The surface that the binder covered on its target, a bacterial deoxynucleoside kinase, was formed mainly by two helical stretches, with aromatic and aliphatic side chains lying among charged ones. The binder was a helical minibinder of 84 residues. All structures and outcomes described here came from computed predictions, and no affinity was measured.

Target sequence: MAELVMTSPTRHFIALAGNIGAGKSTAAKIIARHFGCELFHEPVVDNRFLRDYYGDMTRWSFTLQMEFLLRRVEHHGQIDRMRASCVQDRTLIEDPEIFAKYLHGLGHMTDNELDLYFDFFKRFNHTIRQPNKVILLHTPDTRVLLKRIAERGREEERGITTDFLRGLNGYYETFAQVARRKYNLDVLEIDVTSRDFRSGQERKRFLEEVAEFIHRDLARNEELPLAMDSEAD

Starting binder sequence: MDDDEEKEAEKKILLEINKKFAKAFKKMEYSENAEKMVRELMELLKELKERYGDEDDEEFDELLKEFEDLDAYMRYLRRRRRRR

Structure prediction before any mutation:
């Protein structure tokens, strides 16, 4: 599997975008398994640090954003060296364009802190390999997101309020335009309001949408390795 | 809060975070993008020294030296790859 991907002349970098609870982790695993991609999970941070963050966002927001940026640099260093196709759980650009801007708008980051954060982000983003395909999982119904967060029961997410999640969701409503226009990224938008990727039927439908998206910009003689071709599955 | 106090707090965070960046780069396998990242961050740190540091700021100078050593190390790794 990995050897076939490593010999392909076309190496894909697929990234998932979406709010907390949108199903990115499940979707990333499904794509990675079906197409034989290397999976890069969302960066892991200490549960205690996240608890402190949700308890005092003004104190911790800038520090948390910089810690996530550090983890992103490490991940992108690995992705840059990766010979196989890969799937990344959460885009880098969500960090500044959604989370940092939202936290700043709430007063949890000062103007100087936002400017500093963007100085670092721009320098790193300029040097990294960009995803050639971005898949945005989005729902206008934040109750769906809250239900999914509650079902997975992560301790570090106990501090997330309905209002915080709704505010984030507002930024996701324009994310595809930002990604396309400001960052020149190719984006597929998928409404996940009534979709459950744990269902075999929905998984198949999702994979067909992804395969069509991946192939629409490929040269006619360049395809994903056989293990990643949804038609062979 | 006093603007000077906020600036000093921001400086402390910037120094701590960039020490973490330096450690991360020391552990990374070589790539052209990692080498570029080290250089871009080194240039940003020079700009930040002008905004937050004194002319003879030892903390910024020490951090900049770490990044200069990293850059030299990355060049060394790059040359080894070409000879293979």
């Amino acid at each position: 599997m990995a050897e076939l991907v490593m010999t392909s002349p076309t190496r894909h970098f697929i990234a998932l975008a979406g709010n907390i609870g949108a199903g990115k982790s499940t979707a990333a695993k499904i794509i990675a398994r079906h197409f034989g991609c290397e999976l890069f999970h969302e960066p892991v941070v200490d549960n205690r640090f996240l608890r402190d963050y949700y308890g005092d966002m003004t104190r911790w927001s800038f520090t948390l954003q910089m810690e996530f940026l550090l983890r992103r640099v490490e991940h992108h260093g690995q992705i840059d060296r990766m010979r196989a196709s890969c799937v990344q759980d959460r885009t880098l650009i969500e960090d500044p364009e959604i989370f940092a801007k939202y936290l700043h708008g709430l007063g949890h980051m000062t103007d100087n802190e936002l400017d500093l954060y963007f100085d670092f982000f721009k320098r790193f983003n300029h040097t990294i390999r960009q995803p050639n395909k971005v898949i945005l999982l989005h729902t206008p119904d934040t109750r769906v997101l809250l239900k999914r967060i509650a079902e997975r029961g992560r301790e570090e997410e106990r501090g997330i309020t309905t209002d915080f999640l709704r505010g984030l969701n507002g930024y996701y409503e324009t994310f595809a335009q930002v990604a396309r226009r400001k960052y020149n990224l190719d984006v597929l938008e998928i409404d996940v309001t009534s979709r459950d990727f744990r269902s075999g039927q929905e998984r198949k439908r999702f994979l067909e949408e992804v395969a069509e998206f991946i192939h629409r910009d490929l040269a006619r003689n360049e395809e994903l390795p056989l293990a990643m071709d949804s038609e062979a599955d | 809060m006093d603007d000077d106090e906020e600036k000093e707090a921001e400086k402390k965070i910037l120094l701590e975070i960039n020490k973490k960046f330096a450690k991360a780069f020391k552990k990374m396998e070589y790539s052209e993008n990692a080498e570029k990242m080290v250089r871009e961050l080194m240039e940003l740190l020079k700009e930040l020294k002008e905004r937050y540091g004194d002319e003879d700021d030892e903390e910024f100078d020490e951090l900049l030296k770490e990044f200069e050593d990293l850059d030299a190390y990355m060049r060394y790794l790059r040359r080894r790859r070409r000879r293979r």

In the starting model, the binder's first helix lay along target residues F62 to E74 and also reached L116, F120 and F124. The loop after it met target D80 and R81, and the second helix ran along target L116 to I128. Each round introduced one or two mutations into the running best, initially the starting design, and was compared with it.

Round 1 combined I13L in the first helix with M37R in the second, and predicted affinity was far lower. Binder I13 had rested against target F62, and M37 against target F124, T127 and I128. The variant could not be placed reliably on the target. A charged arginine would plausibly suit the largely nonpolar surroundings of position 37 poorly, but the effects of the two mutations were not separated.

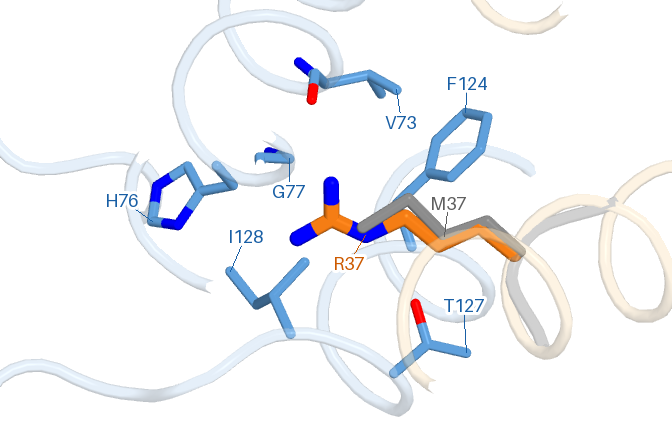
M37R is overlaid on the earlier design's pose near target F124, T127 and I128, with the old side chain gray, the new one orange and target residues blue. In every panel, a dashed line is a polar contact in that particular model; some don't hold up in repeat predictions, and the text doesn't count them.

In round 2, M37Q alone made the modelled interaction weaker. The glutamine still lay against target F124 and T127 and formed a hydrogen bond to T127, but it lost I128. Among other shifts, binder S31 lost its hydrogen bond to target D80. The new polar bond apparently did not make up for the nonpolar packing of methionine.

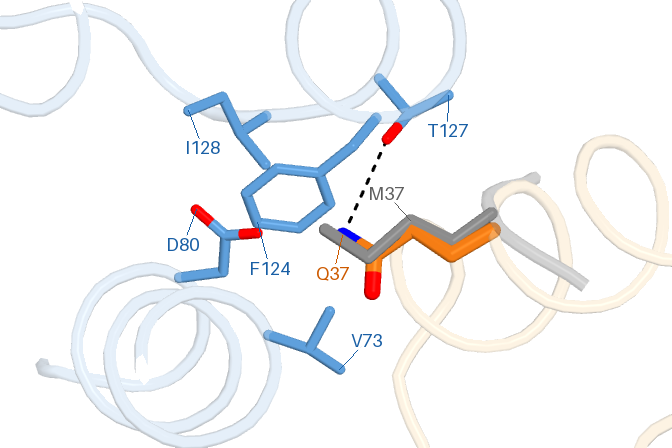
M37Q is shown with target F124, T127 and I128.

F21V, in round 3, was predicted to diminish binding greatly. From the first helix, the phenylalanine had reached target M66, L70, F120 and F124, bridging both helical stretches. No dependable binding arrangement emerged with valine, probably because its short, branched side chain could not fill that hydrophobic space.

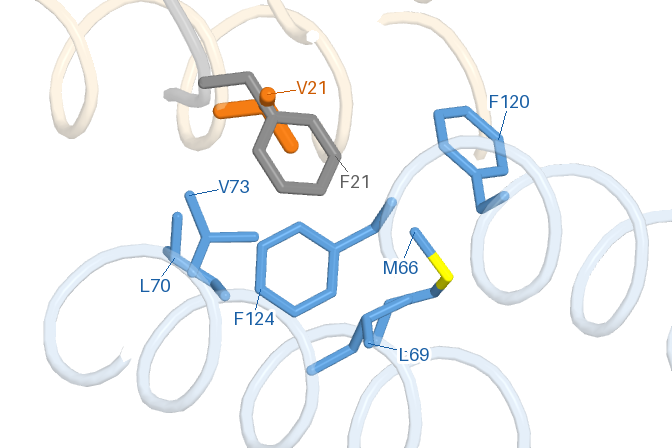
F21V is shown among target M66, L70, F120 and F124.

Round 4 introduced E32D into the loop, leaving a design far less likely to bind, by the model. Binder E32 had only grazed target D80, and the variant's position on the target was uncertain. The mutation kept the charge and removed just a methylene group, so the contacts did not explain a loss this large.

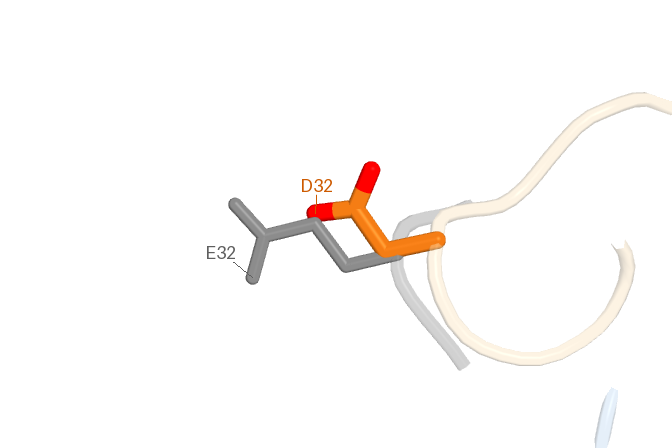
E32D is shown with no target residue close enough to be drawn.

Round 5 paired E47V with R51E in the second helix, and predicted affinity was lower. Binder E47 had formed a salt bridge with target R123, and binder R51 another with target D119. Neither replacement kept a lasting contact with the target. Loss of these complementary charge pairs was a likely cause, although the share of each was unknown and packing around binder F21 also shifted.

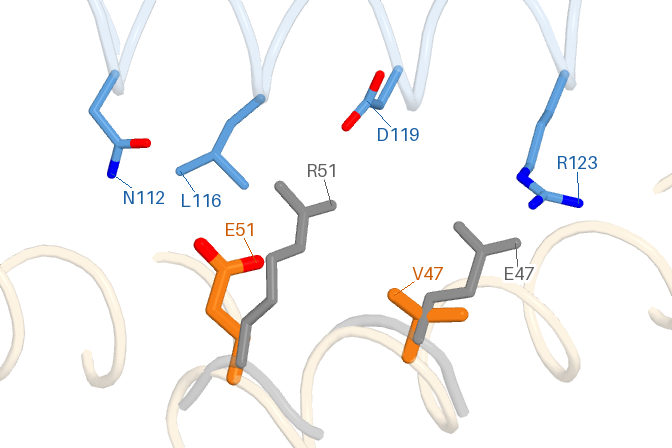
E47V and R51E are shown with target D119 and R123.

With E10K and K20H in round 6, the modelled interaction became much weaker. In the first helix, binder E10 had been in marginal contact with target T110, N112, E113 and L116, while K20 had lain against target L70 and formed a salt bridge with E67. The model found no convincing complex for the variant. Histidine, shorter and mostly uncharged, would be unlikely to preserve that bridge, but the charge reversal at position 10 may also have contributed.

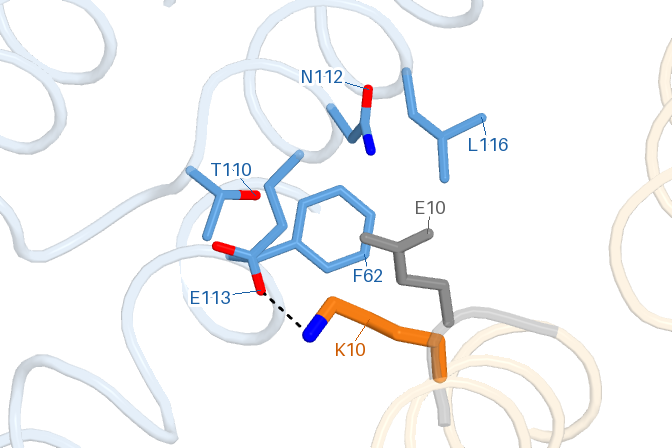
E10K is shown near target T110, N112, E113 and L116.

Round 7 tested I17F together with E40F, and predicted affinity fell sharply. Binder I17, in the first helix, had touched target M66. Binder E40, in the second, had lain against target R123, H126 and T127, pairing its charge with R123. The variant had no well-defined placement. Crowding by a ring at position 17 or loss of the salt bridge at position 40 could each have been responsible.

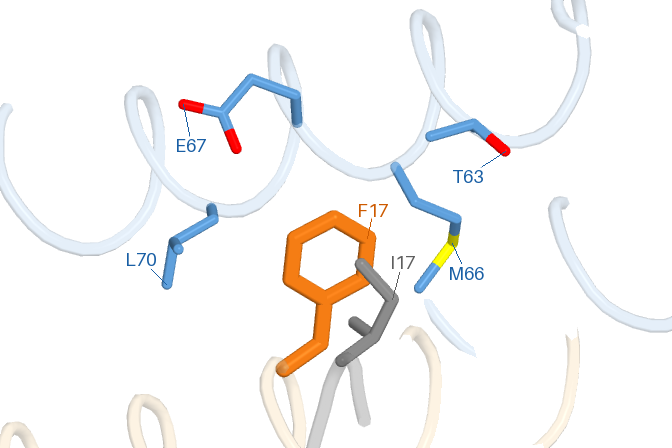
I17F is shown with target T63, M66, E67 and L70.

In round 8, N33D and E40L made binding much less likely, by the model. At the start of the second helix, binder N33 had hydrogen-bonded to target D80 and to the backbone of T127. No reliable complex was obtained for the variant. Aspartate would replace a hydrogen-bond donor with a negative charge beside D80, and leucine could not form the salt bridge to target R123, so either change could have been costly.

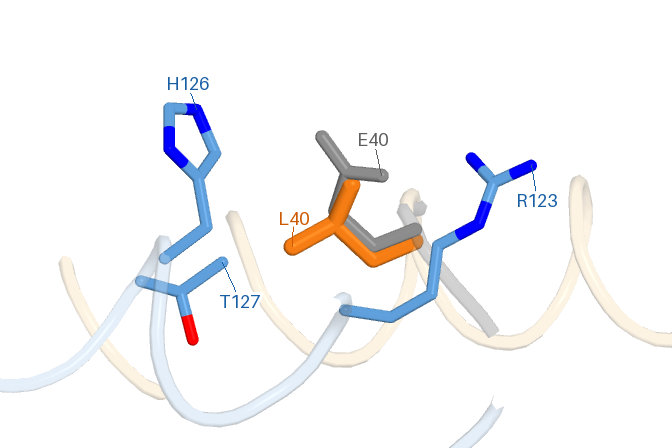
E40L is overlaid on the earlier design's pose beside target R123, H126 and T127.

Round 9 introduced A24L in the first helix, and the modelled interaction became stronger. Alanine had reached only target E74, whereas leucine also lay against L70 and V73. Nearby, binder I17 gained target E67 and L70, and binder F21 gained V73 while losing M66 and F124. The larger side chain appeared to cover nonpolar surface that alanine had left open. This variant became the running best.

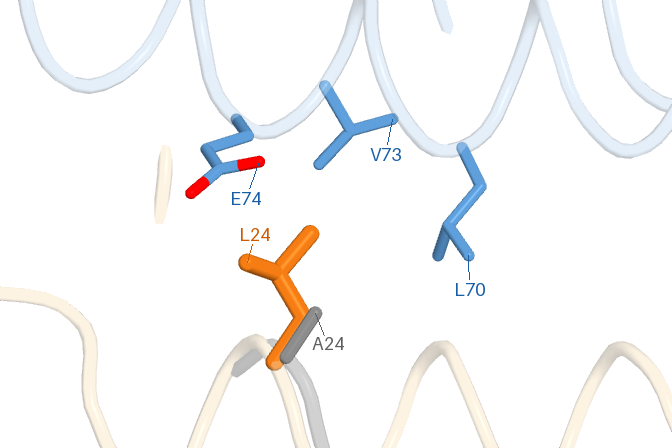
A24L is shown with target L70, V73 and E74.

F21L followed in round 10 and gave far lower predicted affinity. In the running best, binder F21 had nestled against target L70, V73 and F120, and with leucine the binder could not be positioned with confidence. Together with the valine result, this suggested that hydrophobicity alone was insufficient here and that the size or flat shape of the ring mattered.

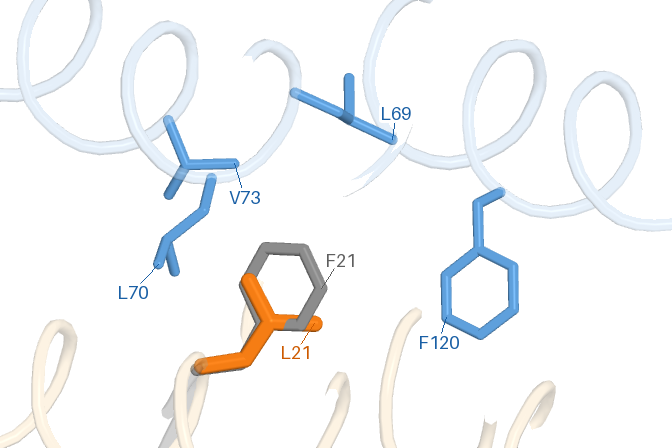
F21L is overlaid on the earlier design's pose among target L69, L70, V73 and F120.

In round 11, L24Q was predicted to diminish binding substantially. Glutamine kept the contact with target E74 but gave up those that leucine had made with L70 and V73. Its polar amide was presumably a poor partner for these aliphatic side chains, despite its ample length.

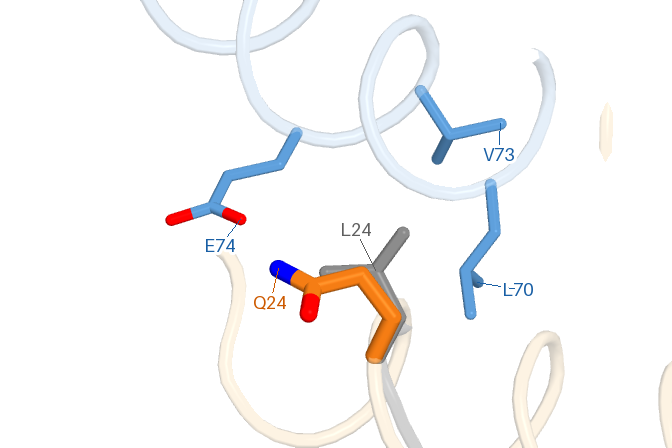
L24Q is shown beside target L70, V73 and E74.

Round 12 made the loop mutation S31T, and predicted affinity was higher. In the running best, serine had only brushed target D80 and R81, whereas threonine settled against both. The added methyl group probably improved the fit while preserving a hydroxyl suited to this polar patch. S31T was carried forward with A24L.

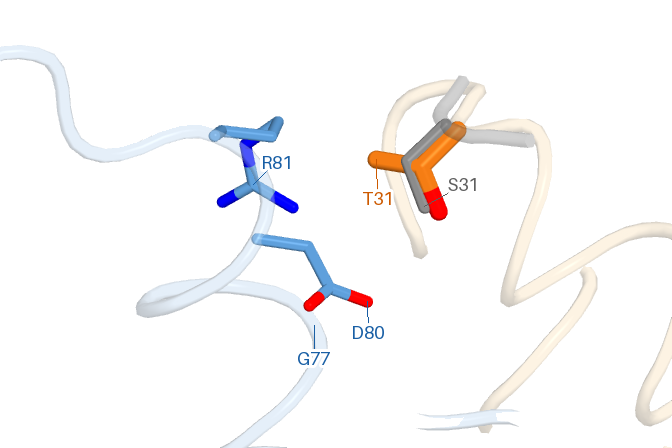
S31T is shown with target G77, D80 and R81.

F67Y, made in the binder's third helix in round 13, left the modelled interaction much weaker. Neither side chain made sustained contact with the target, and the only change noted elsewhere was a regained salt bridge between binder R51 and target D119. The contacts therefore did not explain the result. An effect of the new hydroxyl on the binder's own packing was possible but unproven.

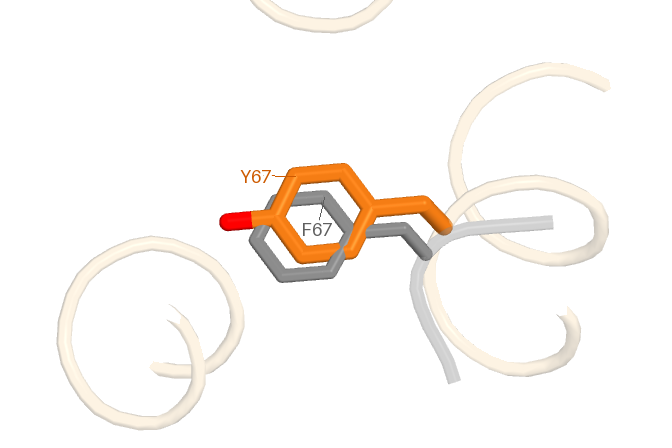
Binder mutation F67Y is shown with no target residue near enough to appear.

Round 14 restored the original alanine with L24A, and predicted affinity dropped steeply. Contact with target L70 and V73 disappeared, leaving only E74, as had happened with glutamine. The reversal supported the inference that covering this nonpolar patch mattered, even with T31 present in the binder.

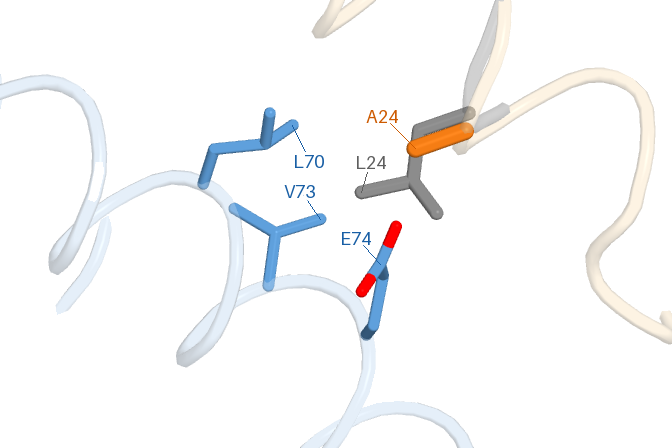
L24A is shown against target L70, V73 and E74.

In round 15, L24M made the design less likely to bind, by the model. Like leucine, methionine touched target L70, V73 and E74, and binder M28 gained a contact with target G77. Retaining the patch may explain why the loss was smaller than with alanine or glutamine. The contacts did not show why leucine ranked higher, though its branched, less flexible side chain may have fitted better.

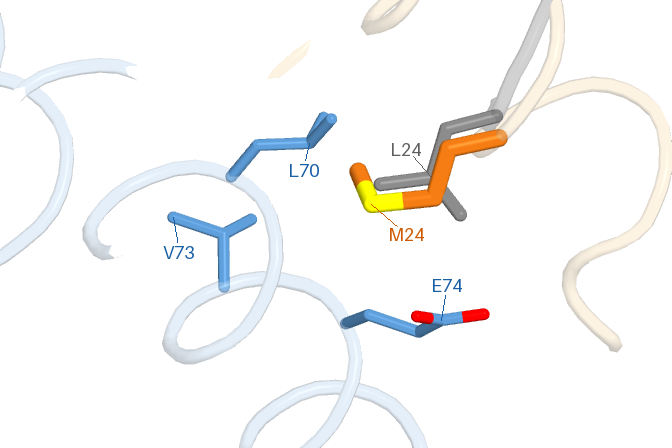
L24M is shown next to target L70, V73 and E74.

Round 16 combined L41F and L48F in the second helix, a pair predicted to boost binding. Both leucines had contacted only target F120. Binder F41 kept that contact and added R123 and F124, while F48 kept it and added L116. Elsewhere, binder I17 gained target F62 and F120, and F21 regained M66, although binder F25 and Y52 lost their packing against V73 and L116, respectively. The larger rings plausibly filled more of the hydrophobic space around F120, but neither could be credited alone. Both were carried into the running best.

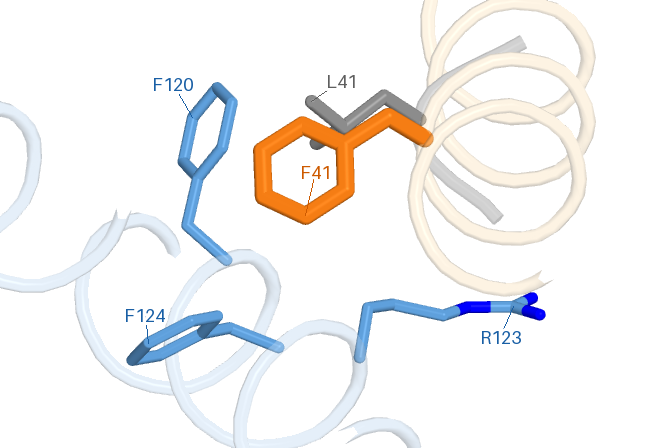
L41F is shown with target F120, R123 and F124.

Round 17 tested K36T in the second helix, and predicted affinity was essentially unchanged. Threonine lay against target T127 as lysine had, suggesting that this contact needed neither a long side chain nor a positive charge. The mutation was not kept.

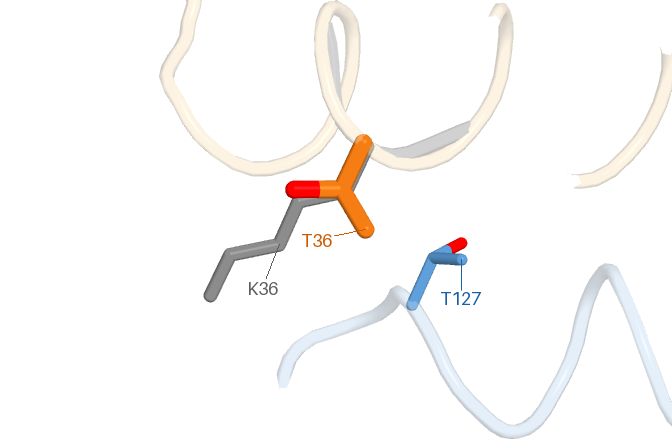
K36T is shown beside target T127.

The best design overall was that of round 16, carrying A24L, S31T, L41F and L48F. Its predicted affinity was far higher than that of the starting design, and its interface was modelled with confidence.

Final binder sequence: MDDDEEKEAEKKILLEINKKFAKLFKKMEYTENAEKMVREFMELLKEFKERYGDEDDEEFDELLKEFEDLDAYMRYLRRRRRRR

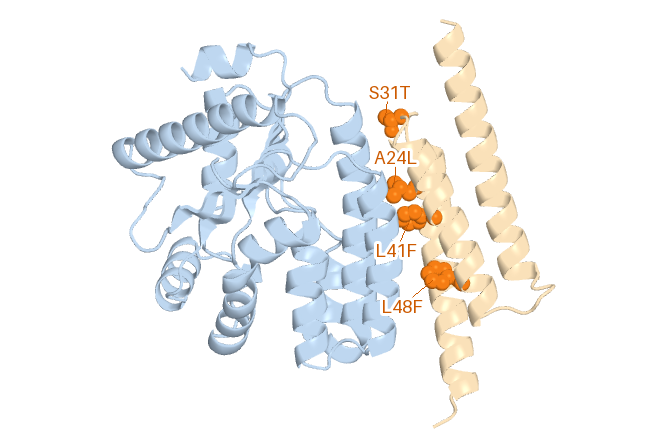
The whole final complex is shown with the target pale blue, the binder pale orange and the side chains changed by A24L, S31T, L41F and L48F as orange spheres.

Taken together, the predictions favored a binder that filled the hydrophobic surface formed by target M66, L70, V73, L116, F120 and F124. On the binder's first helix, this meant phenylalanine at position 21 and leucine at 24. On the second, it meant methionine at 37 and the phenylalanine pair at 41 and 48, with L14, I17 and L44 adding to the modelled packing. Around this core, the predictions favored threonine at 31 against target D80 and R81. The best design also retained binder N33 hydrogen-bonded to target D80, along with complementary charges: binder K20 with target E67, E29 with R81, E40 and E47 with R123, and R51 with D119. Those polar residues were changed only in paired mutations, or not at all, so their individual weights remained uncertain.

The predictions disfavored smaller aliphatic residues at binder position 21, a small or polar residue at 24 (and, less strongly, methionine), a polar residue at 37, and mutation pairs that removed salt bridges. Position 36 tolerated threonine, but the seemingly conservative E32D and F67Y were strongly disfavored, so having little contact with the target did not make a position safe to change.